Side-chain substitutions in a minibinder against an extradiol dioxygenase

The target is an extradiol ring-cleavage dioxygenase from Actinomycetota.

Target sequence: MSLDRFNPDLAVHRLVQELKRDRILREEFERDPAAVAERSGLSAAEVAAIRGRDFKALFELGMHPFLLGQLSRLIFGTTEGTATSAAAEALVASLRGEDAPAS

Starting minibinder sequence: SLEELQFQITLLELKFAKEFLLEMVKLMKKKNPNLSKKEIKKFVKEEIAFFLEGVLPFVPFSPEQLKEIRKKAKKVIKDVLEKN

This is the structural model for those sequences.
């Protein structure tokens, strides 16, 4: 289902893969995810979605749900040391076409 | 419970991981037709390892839940490698 929307060339996919392999970049991302996204060459729509934690928008832009889940954990789990079920539920709801509880 | 919900989400994420890895290996082979099975195995294993390291330390899963997660993760790796 989500594979028809999957865009393998989407810039946020590259950023997530880079974050996996670069601890210094992860630390910078933790402090200011939107700034890192912008200087990494993500589109204005991608940067705005990251700034607003709008995972549904990223999904609609073609982000694969596996990487979307990892991005959410990079934003929530690395910044505050917490991965909450509320964030995970919002991600799953967004992927299933339901409205996200927070925006 | 919160713990049970996170367990179900983790299992769902592993289903997404399988789909993602199958597509990514296909694309990697397209870009690099000489891609070895060893390189594919390394990629697949590293992706699953990174996923687990981002989840397991942060959720107090029961021993039974941890066992199931690890079993499903190994099955994802096996299934992806068997197709490639």
């Amino acid at each position: 289902m989500s594979l028809d929307r999957f865009n393998p060339d989407l810039a946020v996919h590259r950023l997530v893969q880079e974050l996996k392999r670069d601890r210094i970049l992860r630390e910078e991302f933790e402090r200011d995810p939107a700034a890192v996204a912008e200087r990494s060459g993500l589109s204005a729509a991608e940067v705005a979605a990251i700034r607003g934690r709008d995972f549904k928008a990223l999904f609609e832009l073609g982000m694969h749900p596996f990487l979307l889940g990892q991005l959410s954990r990079l934003i929530f789990g690395t910044t505050e040391g917490t991965a909450t079920s509320a964030a995970a539920e919002a991600l799953v709801a967004s992927l299933r076409g339901e409205d996200a509880p927070a925006s | 419970s919160l713990e049970e919900l996170q367990f179900q989400i983790t299992l769902l994420e592993l289903k997404f991981a399988k789909e993602f890895l199958l597509e990514m290996v296909k694309l990697m082979k397209k870009k690099n037709p000489n891609l070895s099975k060893k390189e594919i195995k390394k990629f697949v294993k590293e992706e699953i390892a990174f996923f687990l390291e981002g989840v397991l330390p942060f959720v107090p899963f029961s021993p039974e839940q941890l066992k199931e997660i690890r079993k499903k993760a190994k099955k994802v790796i096996k299934d992806v490698l068997e197709k490639n």

All structures and binding effects here are computational predictions, not experimental measurements.

The first mutant is F20W, in helix 1 of the binder. Phe20 rests against the target's His64, Phe66 and Leu67 and has a backbone hydrogen bond to His64. Predicted affinity increases, and this mutant becomes the parent, the design on which further substitutions are made and judged. Trp20 loses the hydrogen bond but keeps the packing and also reaches target Gln17. The larger indole probably fills this partly aromatic patch more completely.

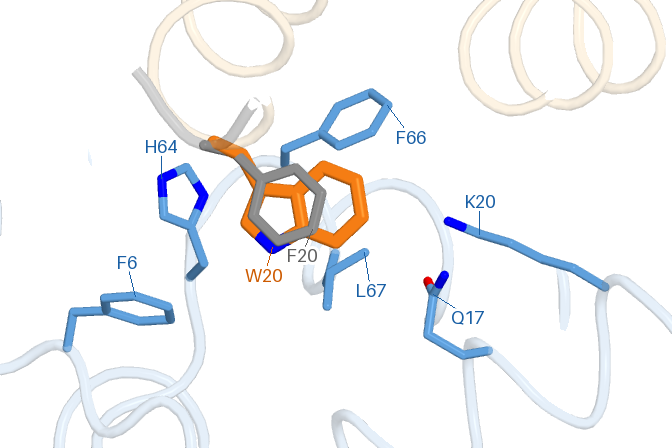
F20W, with the old side chain in gray, the new one in orange, and target Phe6, Gln17, Lys20, His64, Phe66 and Leu67 in blue. Each close-up shows one of several predicted models, with close polar atoms joined by dashes; a bond that most other predictions lack is treated as absent in the text.

E23H, a turn farther along helix 1, replaces a glutamate that lies against target Phe6. The mutant ranks about level with the parent and is not kept. His23 touches the same ring, and binder Trp20 gains contact with target His13. An imidazole apparently serves Phe6 no better than the carbon stem of glutamate does.

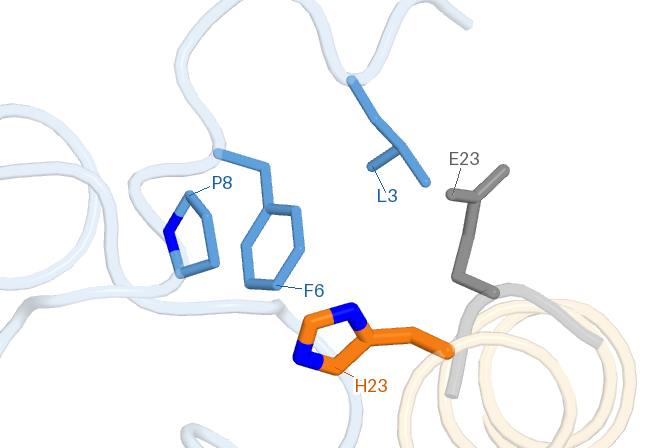
E23H beside target Leu3, Phe6 and Pro8.

In helix 2, G54D adds a carboxylate where glycine only grazes target Arg73. Predicted affinity is essentially unchanged, so Gly54 stays. Asp54 merely brushes target Arg73 and Thr78, although binder Glu47 gains a salt bridge to target Arg21 and binder Phe50 packs against that arginine. The new acid forms no salt bridge of its own, which may be why it adds nothing.

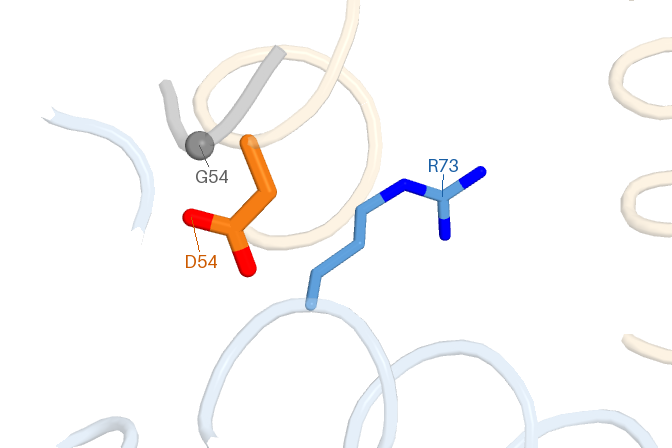
G54D with target Arg73.

E13T substitutes the helix 1 glutamate that forms a salt bridge with target Arg73. This mutant is predicted to bind worse and is dropped. Thr13 lies against target Phe66 instead. Binder Val55 also loses contact with Arg73, while binder Phe50 picks up target Gln70. Threonine lacks the reach of glutamate, and its branched beta carbon suits a helix poorly, so the missing charge need not be the cause.

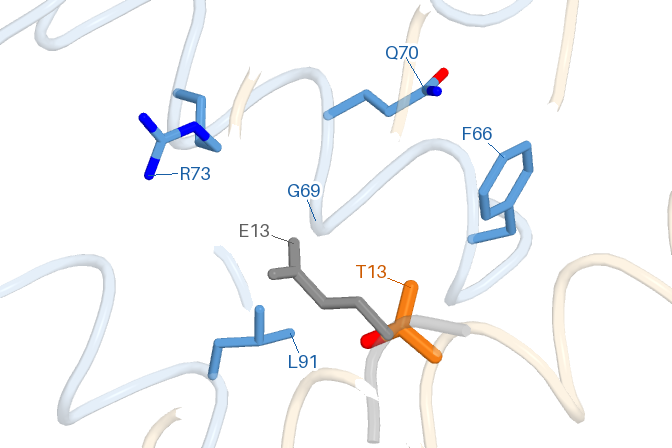
E13T among target Phe66, Gly69, Gln70, Arg73 and Leu91.

E13L trades the same glutamate, and its ion pair with target Arg73, for a hydrophobic side chain. It comes out behind in the prediction, and the parent stands. Leu13 meets target Leu91, and binder Gly54 gains a backbone hydrogen bond to Arg73. Leucine is comfortable in helices, so the likelier problem is a wholly nonpolar group near the arginine.

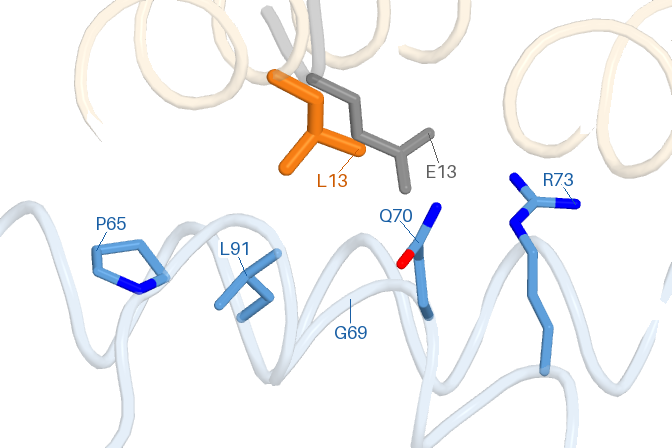
E13L with target Pro65, Gly69, Gln70, Arg73 and Leu91.

E47D shortens an acid in helix 2 by one methylene. Glu47 hydrogen bonds to target Gln17 and lies along target Lys20, forming a salt bridge with it. Predicted affinity decreases, so Glu47 is retained. Asp47 keeps the salt bridge but not the hydrogen bond, and binder Trp20 loses contact with Gln17 as well. Charge alone seems insufficient: the carboxylate probably needs the length of glutamate to serve both partners.

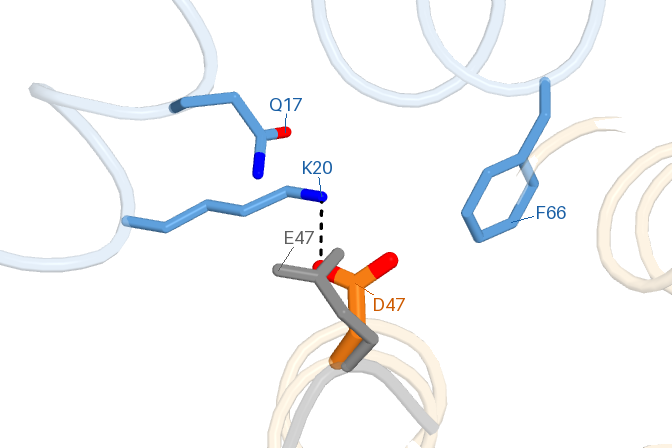
E47D near target Gln17, Lys20 and Phe66.

E13Q puts a neutral amide in place of the carboxylate that pairs with target Arg73. The prediction puts mutant and parent about even, and Glu13 stays. Gln13 has no salt bridge and only skims target Pro65, Phe66, Gly69 and Leu91. Set beside threonine and leucine, this suggests that a long, polar side chain matters more here than the charge itself.

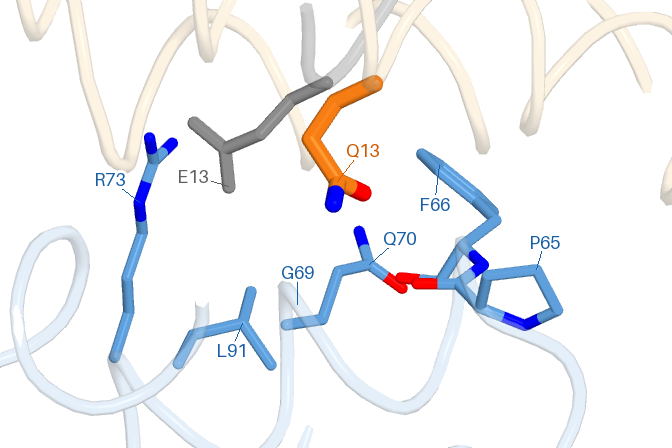
E13Q amid target Pro65, Phe66, Gly69, Gln70, Arg73 and Leu91.

E19M changes a helix 1 glutamate that has only marginal contact with target His64. There is no appreciable change in predicted affinity, and the substitution is set aside. Met19 packs against target Met1 and Leu3, and binder Phe16 also reaches Met1. These contacts involve the end of the target chain, which may be too mobile to reward nonpolar packing alone.

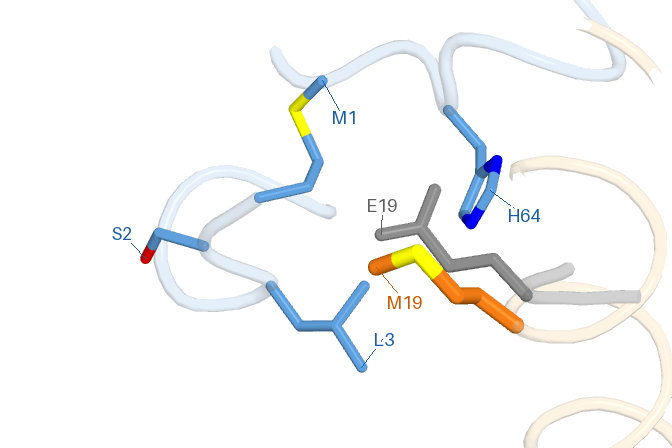
E19M with target Met1, Ser2, Leu3 and His64.

E47F places an aromatic ring where glutamate bonds to target Gln17 and Lys20. The mutant ranks far lower and is discarded. The complex cannot be modelled reliably, so no new contacts can be assigned. Phenylalanine can replace neither the hydrogen bond nor the salt bridge, and presumably fits this polar site badly.

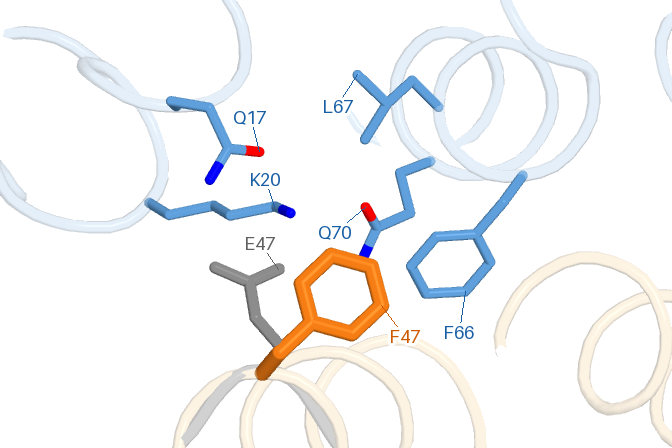
E47F laid onto the parent's pose, with target Gln17, Lys20, Phe66, Leu67 and Gln70.

F16A removes a helix 1 ring that sits against target Pro65 and Phe66. The mutant is predicted to bind about as well as the parent, which keeps Phe16. Ala16 still touches Phe66 but gives up Pro65. The ring appears to contribute little, a reminder that a large residue at an interface is not necessarily an important one.

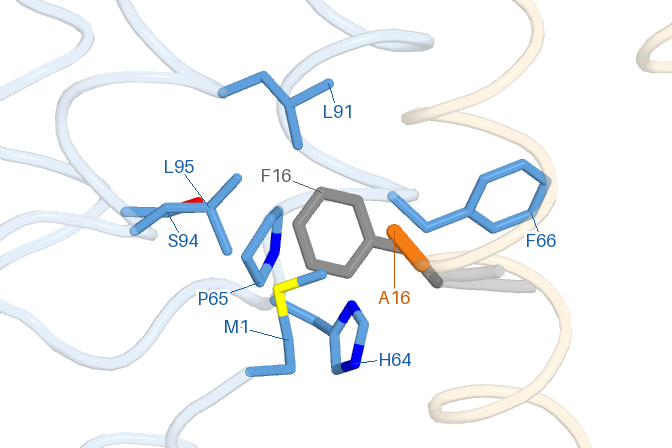
F16A with target Met1, His64, Pro65, Phe66, Leu91, Ser94 and Leu95.

With E13V, a small hydrophobic residue replaces the salt-bridge partner of target Arg73. Predicted affinity decreases sharply, and the parent is unchanged. Val13 contacts target Phe66, as threonine does, and binder Phe16 gains target Met1. Valine is short and beta-branched like threonine and nonpolar like leucine, so it may suffer both drawbacks at once.

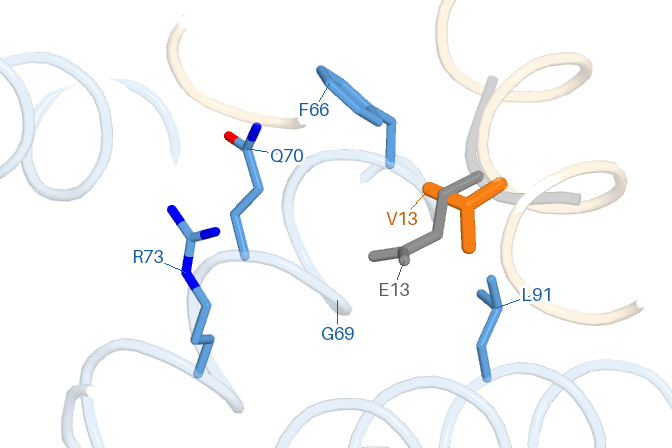
E13V among target Phe66, Gly69, Gln70, Arg73 and Leu91.

V55Q alters a helix 2 valine that leans on target Arg73. The prediction is roughly a tie, so Val55 remains. Gln55 preserves the packing and adds a hydrogen bond to the arginine. Elsewhere, binder Phe16 gains target Met1 and binder Ile9 loses target Ala88. The new hydrogen bond may do little more than replace one with water.

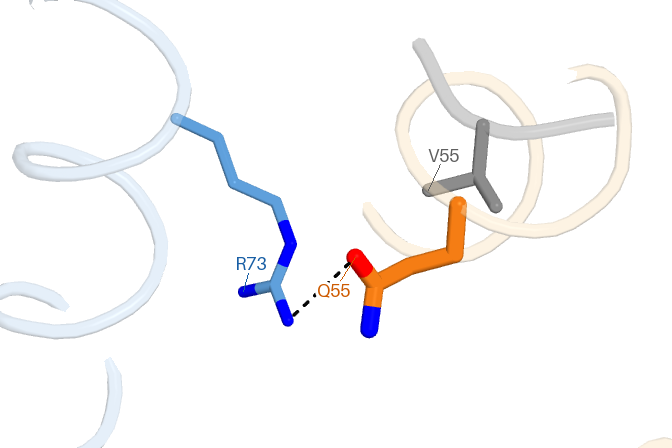
V55Q beside target Arg73.

F50L puts a smaller, aliphatic residue in helix 2, where Phe50 lies against target Lys20 and Arg26. It comes out ahead in the prediction, making F20W/F50L the parent. Leu50 packs against target Lys20 and Arg21. Binder Glu46 and Glu47 both gain salt bridges to Arg21, and binder Phe51 meets target Gln70. Leucine may fit the carbon stems of the basic residues better, letting its acidic neighbors approach their charged tips.

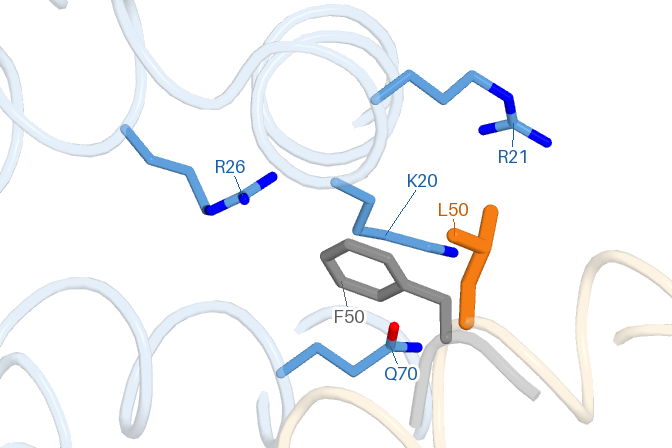
F50L with target Lys20, Arg21, Arg26 and Gln70.

F58Y adds a hydroxyl to a binder loop residue that touches target Thr78. Predicted affinity holds about steady, and the substitution is not carried forward. Tyr58 has no persistent contact with the target, suggesting that the packing against Thr78 is worth little on its own.

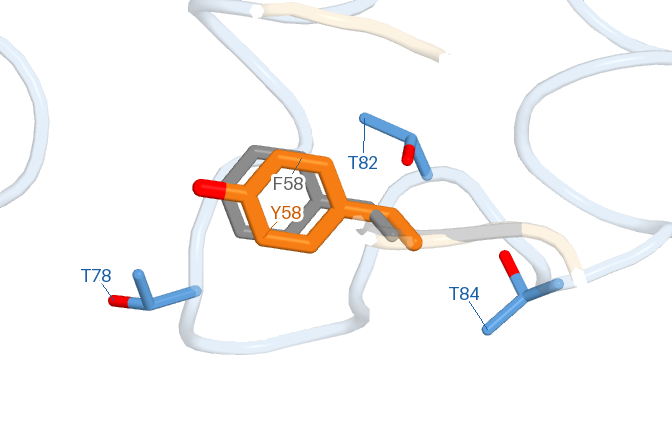
F58Y near target Thr78, Thr82 and Thr84.

E19H returns to binder Glu19, which in the current parent touches target His64 and hydrogen bonds to it. The mutant is predicted to bind better, and the parent becomes E19H/F20W/F50L. His19 keeps a hydrogen bond to His64 while packing against target Leu3 and Phe6. Along helix 1, binder Leu5, Ile9 and Glu13 gain contact with target Ala88, Leu91 and Gly69, respectively, while binder Phe16, Trp20 and Leu27 lose target Phe66, Gln17 and Pro8. Histidine probably helps by combining a flat packing surface with a polar bond, where methionine supplies only packing. That comparison involves different parents, however, and the wider shifts may also contribute.

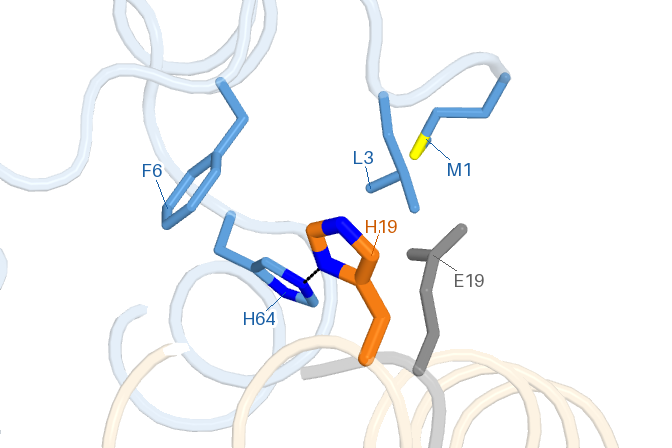
E19H with target Met1, Leu3, Phe6 and His64.

F58E introduces a charge at the loop position where phenylalanine meets target Thr78. The mutant ranks lower, and Phe58 stays. Glu58 hydrogen bonds to target Thr84, while binder Ile9 loses target Leu91. Since tyrosine is tolerated without a lasting contact, losing Thr78 is an unlikely explanation. The cost may lie in drawing a carboxylate partly out of water, or in depriving the loop of an aromatic ring.

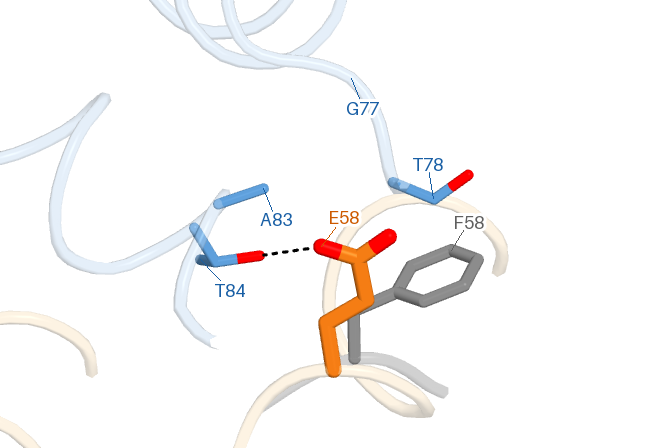
F58E beside target Gly77, Thr78, Ala83 and Thr84.

F16Y extends the helix 1 ring that now contacts target Met1, Leu3 and Pro65. It comes out neither clearly ahead nor behind in the prediction and is not adopted. Tyr16 retains those contacts and adds a hydrogen bond to the backbone of Met1. Together with the alanine result, this points to a tolerant position.

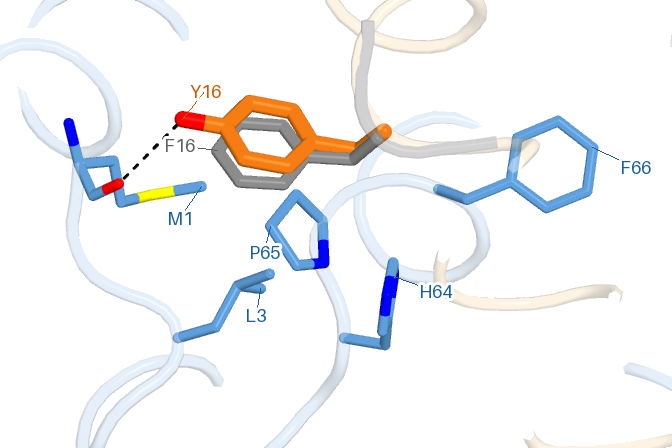
F16Y with target Met1, Leu3, His64, Pro65 and Phe66.

E47L replaces a glutamate that now has salt bridges to target Lys20 and Arg21 as well as its hydrogen bond to Gln17. The mutant falls far behind in the prediction and is rejected. No dependable bound structure emerges from which to read contacts. As with phenylalanine, the likely reason is that a nonpolar side chain leaves these polar target groups without their partner.

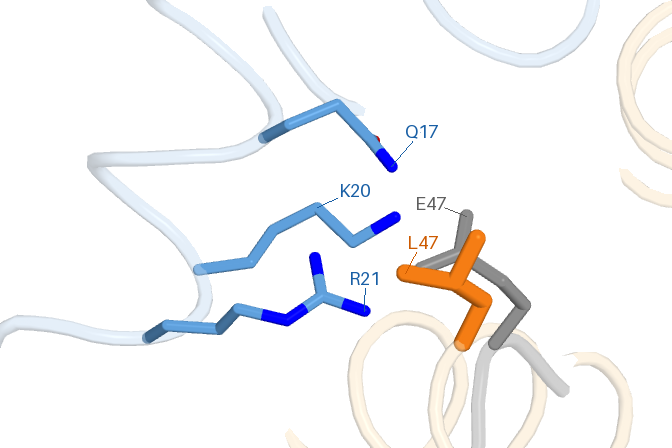
E47L laid onto the parent's pose, with target Gln17, Lys20 and Arg21.

The best design overall is E19H/F20W/F50L. It is predicted to bind far better than the starting minibinder, and its interface is modelled with confidence.

Final sequence: SLEELQFQITLLELKFAKHWLLEMVKLMKKKNPNLSKKEIKKFVKEEIALFLEGVLPFVPFSPEQLKEIRKKAKKVIKDVLEKN

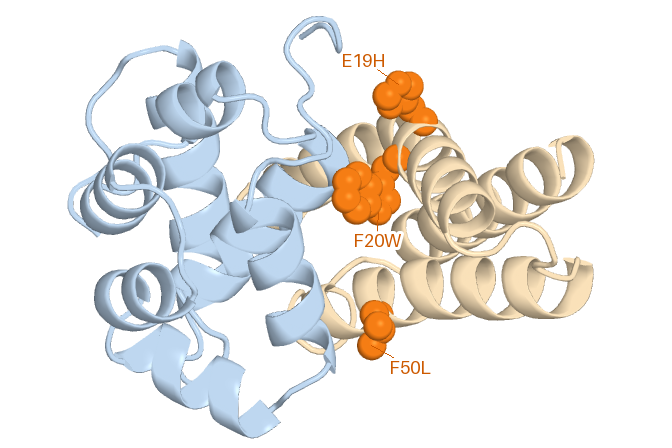
The whole final complex, with the target in pale blue, the binder in pale orange and the side chains of E19H/F20W/F50L as orange spheres.

The predictions favor a binder that matches two chemically different patches. At the target's Gln17, Lys20 and Arg21, they favor an acid with the reach of glutamate at binder position 47. Aspartate ranks lower there, and phenylalanine and leucine far lower. Nearby, leucine is preferred to phenylalanine at position 50, with binder Glu46 joining the salt bridges. At the patch formed by target Leu3, Phe6, His64, Phe66 and Leu67, they favor rings: a large tryptophan at binder position 20, and at 19 a histidine that can both pack and hydrogen bond.

Facing target Arg73, binder position 13 does best in the predictions with a long polar side chain, either glutamate or glutamine. Threonine, leucine and especially valine are to be avoided there. Position 58 accepts phenylalanine or tyrosine, but glutamate lowers predicted affinity. The substitutions tried at binder positions 16, 23, 54 and 55 make little difference, even when they add a hydrogen bond, so an extra contact alone is no reason to expect tighter binding.